Designing a minibinder for a Caenorhabditis PD-(D/E)XK endonuclease-like domain-containing protein

Target sequence: MTLGTNTHSRVEEMLKTGHDESSLTQLIDSVKNIAIKNYMKSALPVILKIQHPETSVCEKSVRHPTLAYQGRFDAVVQYKNNWCILDWKTSPAQSTFSKQGEESLSYLTYVRQLAAYASAFNHDHRHQSYPIVKQGLLVSLKEDGTPAEVYEIPEDGLEQTLEDVKSKLKEFWAKVMSTDLNNIDFAYRP

Starting binder sequence: MSKLARLVREIMLENRGYVNLFFFGPEFTDFVYRKLKERGEDFSYEEVKELLDRLEEEFKEFL

Modelled complex:
């Protein structure tokens, strides 16, 4: 799992570098792992479109105080004059979204994650100094270094998806309350 | 239901805000382990981790 973790770390370093193209180029050139370097190249056009990228909030915990869950988001950024929750994807099936459209199982799962994290961010007192996050960005990084595909999730899309998250959360806790755990605990005891 | 499984369910229901929706993760395993120790229980970390890994797999489809 270190390739994905290292890629996220490097892309977030690009955000903190800002729009200094010389520094961004130097950062990319310094990376020896070709796959990570290519992902950074793939991210560069998006980084250049993110407004004030050095002010982005990266890799922070969120907790939803009323819906009762927590998580950790990749980034909160300003994009096209909106605060957006952002998720970087380096999945081996990077073209799945574009070929299958917005209804792929992978796409729907990721949008639910963004919706959950955006709502938690907006309700978490630790982040209350930031403007409200209303939109999402799902950024599919390309292993060949070509420009990333950016899937913008508008405010109504995140709002609609959050209702789905609430329904799934209800099902999750119903399952926890009803699950027969008798066969789980001792299957692996020596 | 085993004692460990029953206690873990209780801890989860008492601490819903500490559950990570998309995977439990090591921070949640550490949290559950600590709560068990606070209750005077002597389950190993490995036993707790294996139970939580199996629960995560069981619940994956809901999130």
């Amino acid at each position: 799992m270190t390739l994905g973790t290292n890629t996220h770390s490097r892309v977030e370093e690009m955000l903190k570098t800002g729009h200094d193209e010389s520094s961004l180029t130097q950062l990319i050139d310094s990376v020896k792992n070709i796959a990570i370097k290519n992902y950074m190249k793939s991210a560069l056009p998006v980084i250049l479109k993110i407004q004030h990228p050095e002010t982005s909030v990266c890799e922070k915990s969120v907790r939803h105080p009323t819906l009762a869950y927590q998580g950790r988001f990749d980034a909160v950024v300003q994009y096209k004059n909106n605060w957006c929750i952002l998720d970087w994807k380096t999945s081996p099936a990077q073209s799945t979204f574009s070929k299958q459209g917005e209804e792929s199982l992978s796409y729907l799962t990721y949008v639910r994650q963004l919706a959950a994290y955006a709502s938690a961010f907006n309700h978490d007192h630790r982040h209350q100094s930031y403007p409200i996050v209303k939109q999402g960005l799902l950024v599919s990084l390309k292993e060949d270094g070509t420009p990333a595909e950016v899937y913008e999730i508008p405010e109504d899309g995140l709002e609609q998806t959050l209702e789905d998250v609430k329904s799934k959360l209800k099902e999750f806790w119903a399952k926890v309350m009803s699950t027969d755990l008798n066969n789980i605990d001792f299957a692996y005891r020596p | 239901m085993s004692k460990l499984a029953r206690l873990v369910r209780e801890i989860m229901l008492e601490n819903r805000g500490y559950v990570n929706l998309f995977f439990f993760g090591p921070e949640f395993t550490d949290f559950v382990y600590r709560k068990l120790k606070e209750r005077g229980e002597d389950f190993s970390y490995e036993e707790v981790k294996e139970l939580l890994d199996r629960l995560e797999e069981e619940f994956k489809e809901f999130l």

The site on the target combines a strand around Q70, a helix carrying R112 to Y117, and a largely nonpolar patch running from L169 through F172, W173 and V176 to L181 and I184. The 63-residue binder lays its first and third helices on that patch, while the loop after its first helix runs along the strand. All structures and binding outcomes here are predictions, with no affinity measurements behind them.

Each variant is made from the working design, initially the starting binder, and compared with it. Substitutions are always in the binder.

1. Problem: What do Y18K and L21F, both in the loop after the first helix, do to predicted binding? Solution: The variant is far less likely to bind, by the model, and is dropped. Binder Y18 makes a backbone hydrogen bond to target Q70, and binder L21 rests against target Y69 and L169. The variant cannot be placed reliably, so its contacts are unknown. Phenylalanine may be too bulky at 21, but the lysine could also be responsible.

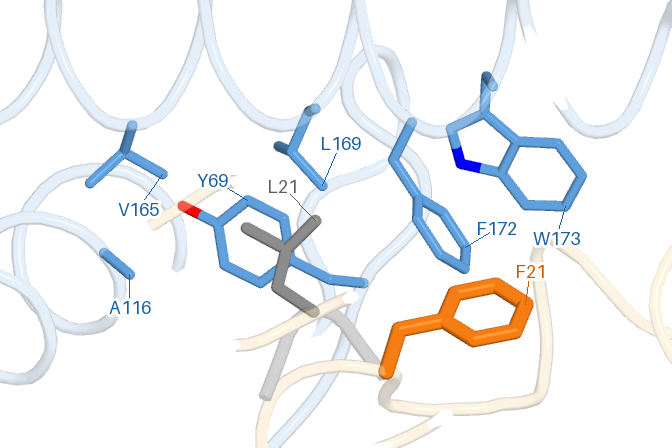
L21F near target Y69, L169 and F172, with the old side chain gray, the new one orange and target residues blue. Dashes in these pictures mark polar contacts in a single prediction; the discussion ignores those that don't recur across predictions.

2. Problem: How does the binder fare with V19I in that loop and L51V in the third helix? Solution: The pair is expected to hurt and is not kept. Binder I19 retains valine's backbone bond to target Q70 and its contact with W173, but loses F172, as does binder L63. The shorter V51 no longer reaches target I184. Thinner nonpolar contact in both places plausibly explains the decline.

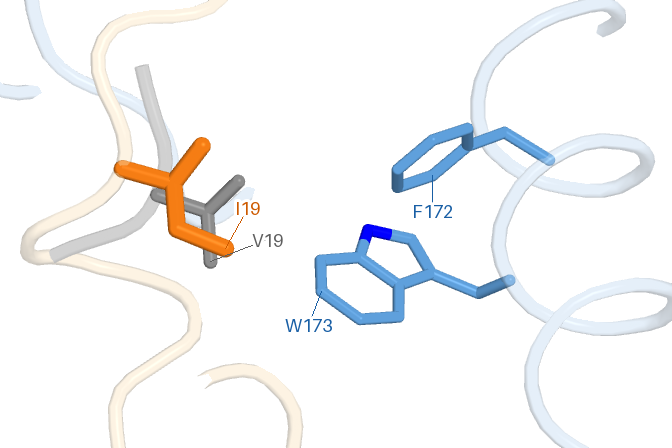
V19I beside target F172 and W173.

3. Problem: What follows from F22N in the loop and R54F in the third helix? Solution: Binding becomes far less likely, by the model, and the working design stands. Binder F22 lies against target R112, Q113, A116 and Y117, while binder R54 touches target I184 and hydrogen bonds to the N183 backbone. No dependable arrangement emerges for the variant. Asparagine cannot cover a ring's surface, and phenylalanine cannot donate arginine's hydrogen bond, so either loss could matter.

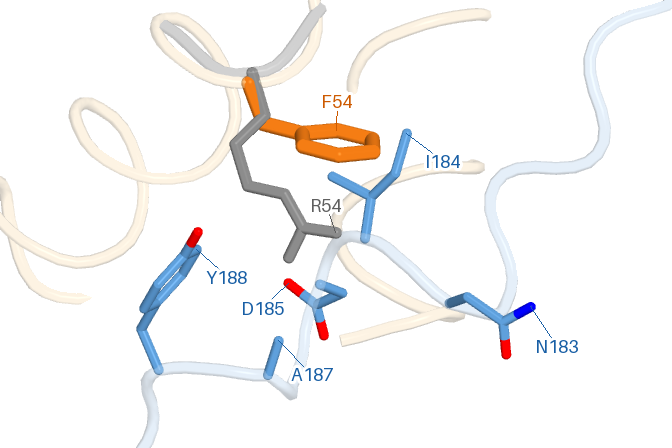
R54F near target N183 and I184, with the variant overlaid on the working design's pose.

4. Problem: What is the effect of F24V, late in the loop, together with R54K? Solution: These substitutions are expected to hurt greatly and are discarded. Binder F24 normally meets target F172, but the variant's position on the target is uncertain. Valine may be too short for that contact, and lysine keeps arginine's charge without its reach or hydrogen-bonding geometry. Their effects cannot be separated.

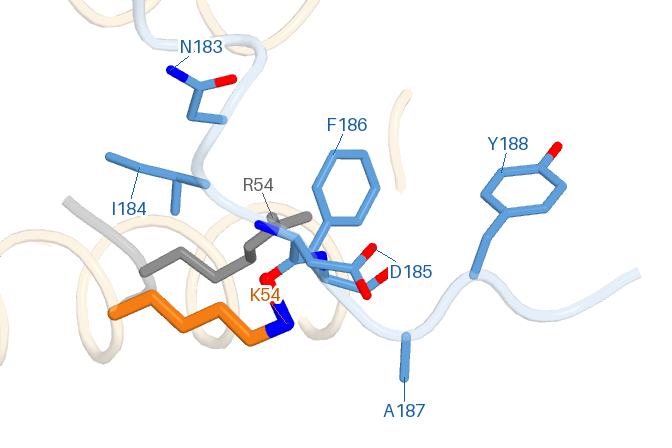
R54K near target N183, I184 and D185.

5. Problem: What does F62Y, at the end of the third helix, do alone? Solution: It is expected to help, and the variant becomes the working design. Tyrosine touches the same target residues as phenylalanine: E171, F172 and K175. Elsewhere, binder N20 gains a hydrogen bond to target Q70, and binder L51 leaves target I184. A hydroxyl may suit the charged neighbors, but the contacts do not clearly explain the gain.

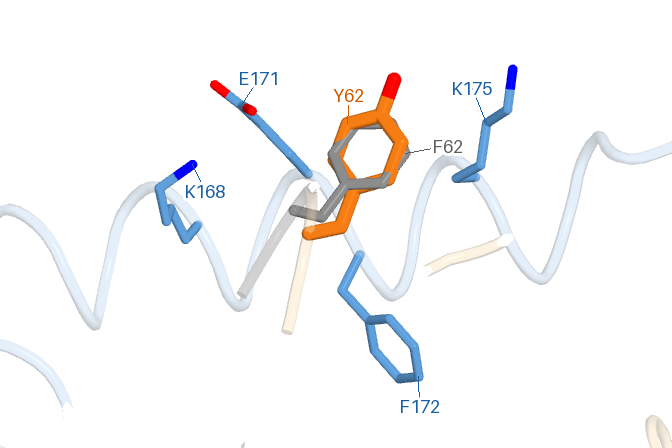
F62Y among target K168, E171, F172 and K175.

6. Problem: How do G17N in the loop and E27V in the second helix change the prediction? Solution: By the model, this variant is much less likely to bind, so it is set aside. Binder G17 only grazes target R63 and A68 to Q70, while binder E27 forms a salt bridge with target R72. The variant has no trustworthy placement. Valine cannot make that bridge, and the loop may need glycine's small size or backbone freedom.

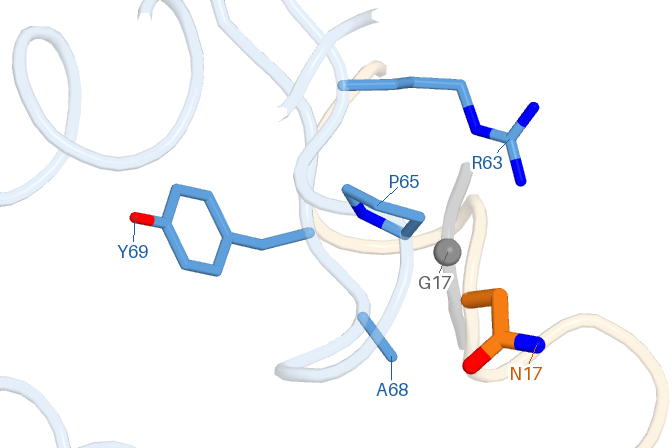
G17N near target R63, A68 and Y69, with the variant superposed on the working design's pose.

7. Problem: What happens when A5M in the first helix accompanies F22N? Solution: The combination is expected to hurt severely and is rejected. Binder M5 keeps alanine's contact with target L181 and adds I184, but binder N22 loses the phenylalanine's hold on target R112, Q113, A116 and Y117. The binder shifts: its F23 meets target F172, its Y18 parts from target R63 and Q70, and its R9 loses a bond to target T179. Loss of the ring at 22 is the likelier cause, though it is not isolated here.

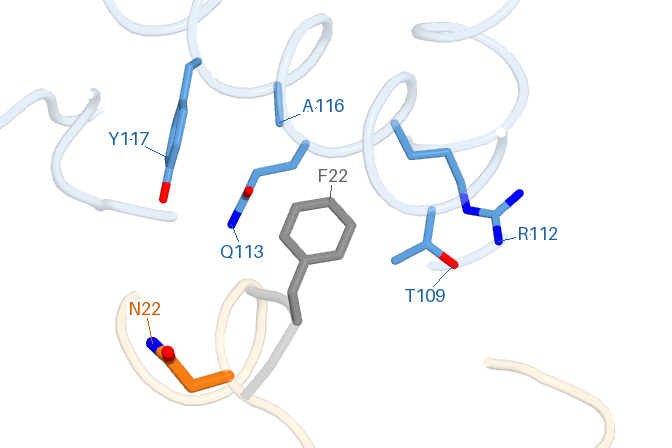
F22N facing target R112, Q113, A116 and Y117.

8. Problem: How do N20D in the loop and L63M at the C terminus fare? Solution: The variant is more likely to bind, by the model, and both substitutions are carried forward. Binder D20 trades asparagine's hydrogen bond to target Q70 for one to Y117, while lying along Q70 and G71. A carboxylate is a good acceptor for a tyrosine hydroxyl. Binder residue 63 exchanges contact with target F172 for a backbone bond to R112, and binder L21 gains target F172 but loses a backbone bond to Q70. Either substitution could supply the benefit.

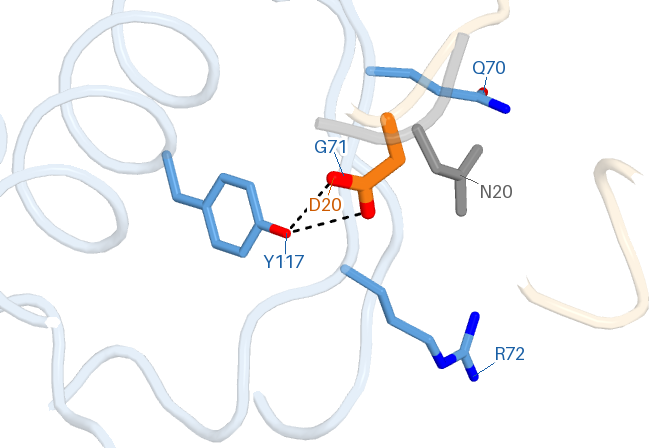
N20D beside target Q70, G71, R72 and Y117.

9. Problem: What does F22L do by itself? Solution: It is expected to hurt badly, and F22 stays. With leucine replacing the ring that lies against target R112, Q113, A116 and Y117, the model finds no convincing complex. Since leucine is also nonpolar, this isolated change suggests that the site needs phenylalanine's size or flat shape as well.

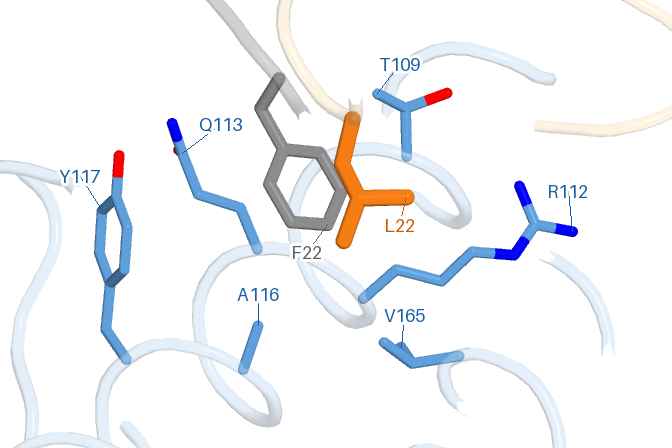
F22L near target R112, Q113, A116 and Y117.

10. Problem: What comes of pairing R16Q, just after the first helix, with Y62K? Solution: The model makes binding far less likely, and neither is retained. Binder R16 leans on target W173 and binder Y62 on target K175; where their replacements sit is unresolved. Lysine at 62 would remove a ring and put like charges together, a plausible cost, although the glutamine may contribute.

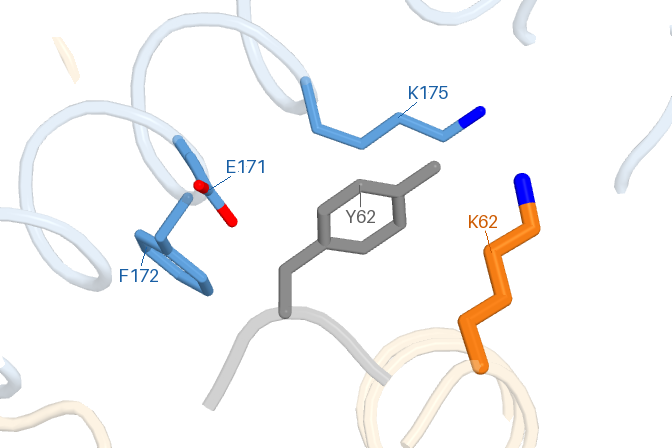
Y62K near target E171, F172 and K175, with the variant overlaid on the working design's pose.

11. Problem: How does the design respond to D20A and R54L? Solution: Together they are expected to hurt a great deal, leaving the working design unchanged. The variant cannot be docked with any certainty. Alanine cannot make binder D20's hydrogen bond to target Y117, whereas binder R54 now only brushes target I184 and F186. That points toward position 20, but every variant replacing R54 has also fared poorly.

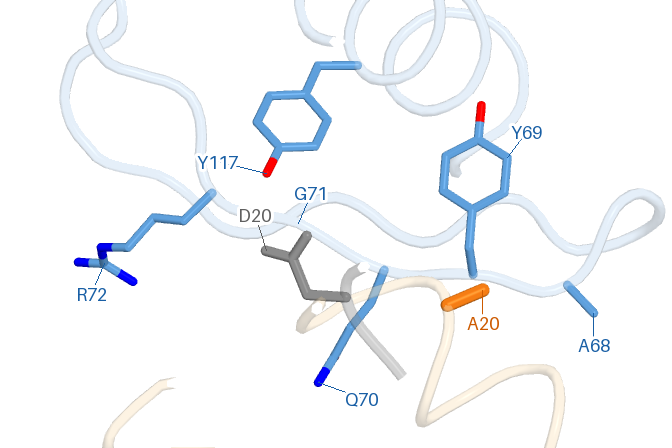
D20A near target Q70, G71 and Y117, with the variant superposed on the working design's pose.

12. Problem: What is the result of removing two hydroxyls through Y18F and Y62F? Solution: The variant is about as likely to bind, by the model, and the tyrosines stay. Binder F18 keeps the backbone bond to target Q70 and rests on that residue instead of R63. Binder F62 still touches target K175. Neither hydroxyl seems essential in this background, despite the earlier gain from F62Y, although opposing effects could cancel.

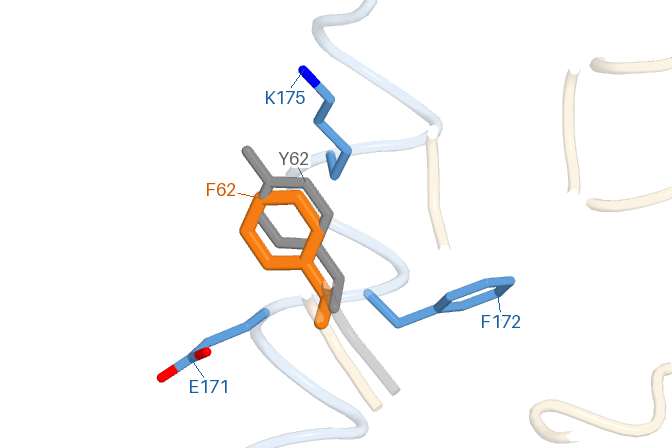
Y62F beside target E171, F172 and K175.

13. Problem: What do V19L and L51F do in combination? Solution: They are expected to hurt and are not adopted. Binder L19 preserves valine's contacts with target Q70, F172 and W173, and binder F51 adds target L181 to leucine's contact with F186. However, binder R9, Y18 and L55 lose touch with target L181, R63 and I184, respectively. The larger side chains may nudge their neighbors off the surface.

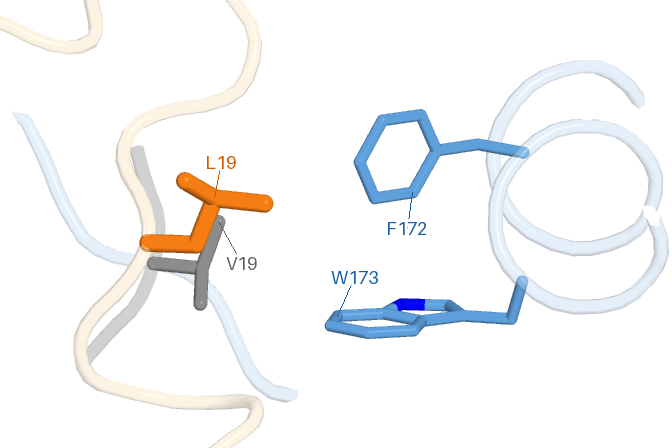
V19L beside target F172 and W173.

14. Problem: How does the loop respond to R16P and L21P? Solution: Binding is more likely, by the model, and this variant becomes the working design. Binder P16 keeps target W173 and adds A68; binder P21 keeps target L169 and F172 and adds Y69. Binder M12 also gains target V176 and binder E27 bonds to target S61, though binder F22 loses target Y117. Prolines fit well against aromatic rings and may hold the loop in its bound shape, but neither is tested alone.

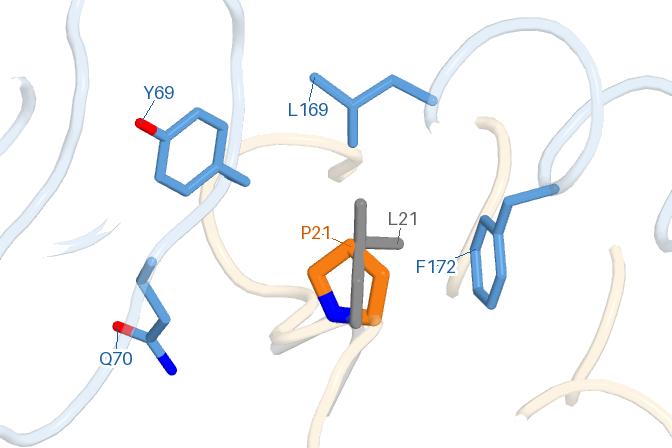
L21P among target Y69, Q70, L169 and F172.

15. Problem: What is predicted for E27M with F59S in the third helix? Solution: The pair is expected to hurt, so it is left out. Binder M27 gives up glutamate's hydrogen bond to target S61 and salt bridge with R72. Binder S59 keeps only target F172, losing K175, V176 and T179. Binder Y62 gains a backbone bond to target K168, but binder R9, G17 and Y18 each lose a contact. Both the missing charge and the missing ring are plausible costs.

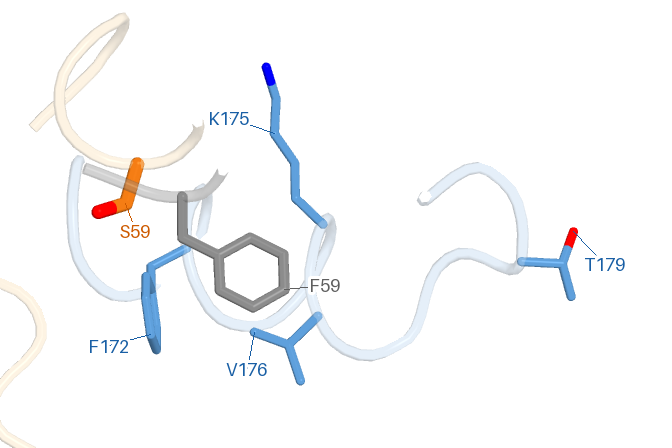
F59S near target F172, K175, V176 and T179.

16. Problem: What does the charge reversal R6E in the first helix do? Solution: The likelihood of binding is essentially unchanged, by the model, and R6 remains. Arginine only skims target L181; glutamate rests against it, while binder E27 loses its bond to target S61. With no charged partner evident, position 6 appears tolerant of either sign.

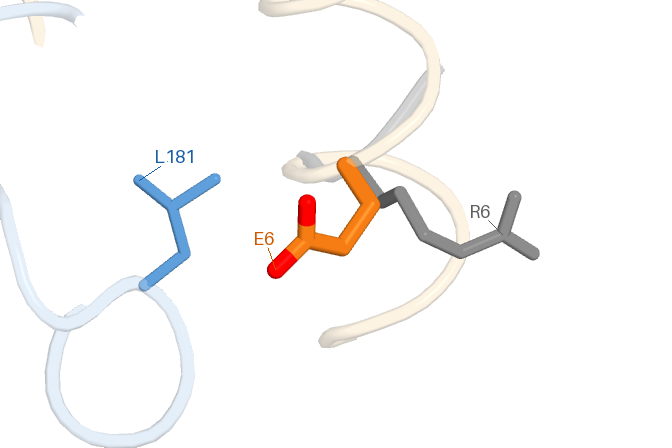
R6E beside target L181.

17. Problem: How does D20M combine with F22L? Solution: The variant is far less likely to bind, by the model, and is dropped. Binder D20 hydrogen bonds to target Y117 and binder F22 lies against target R112, Q113 and A116, but no credible complex is found once they are replaced. F22L alone was already very costly, so this says little about methionine at 20.

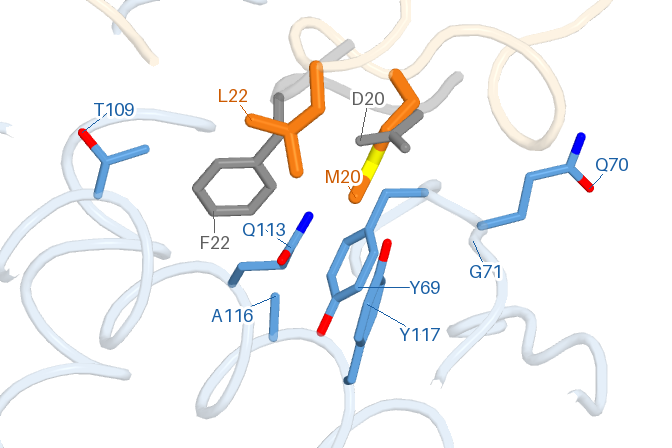
D20M and F22L near target Q70, G71, Q113, A116 and Y117.

The best design overall is variant 14, which carries R16P, N20D, L21P, F62Y and L63M. By the model, it is far more likely to bind than the starting binder, and its interface is confidently predicted.

Final binder sequence: MSKLARLVREIMLENPGYVDPFFFGPEFTDFVYRKLKERGEDFSYEEVKELLDRLEEEFKEYM

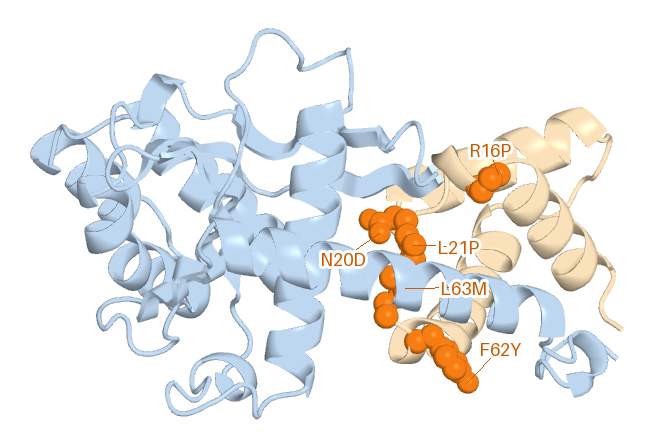
The whole final complex, with the target pale blue, the binder pale orange and side chains that differ from the start as orange spheres.

The predictions favor a binder loop fitted closely to the target strand, with backbone bonds from binder G17, Y18 and V19 to target Q70. They favor prolines at binder 16 and 21, compact valine at 19, and aspartate at 20 to accept a hydrogen bond from target Y117. The clearest requirement is phenylalanine at binder 22, against target R112, Q113 and A116.

Around target F172, W173 and V176, the favored design offers nonpolar side chains from binder M12, L13, F24, F59 and M63, with an aromatic ring at 62 beside target K175. Binder R9 bonds to the target backbone at V176, M177 and T179, and binder E27 pairs with target R72. Binder position 6 accepts either charge, and 18 appears to accept either tyrosine or phenylalanine.

Above all, the predictions argue against leucine or asparagine at binder 22. On the weaker evidence of paired substitutions, they also discourage shrinking F24 or F59, enlarging G17 or V19, resizing L51, removing the acids at 20 and 27, replacing R54, and placing lysine at 18 or 62.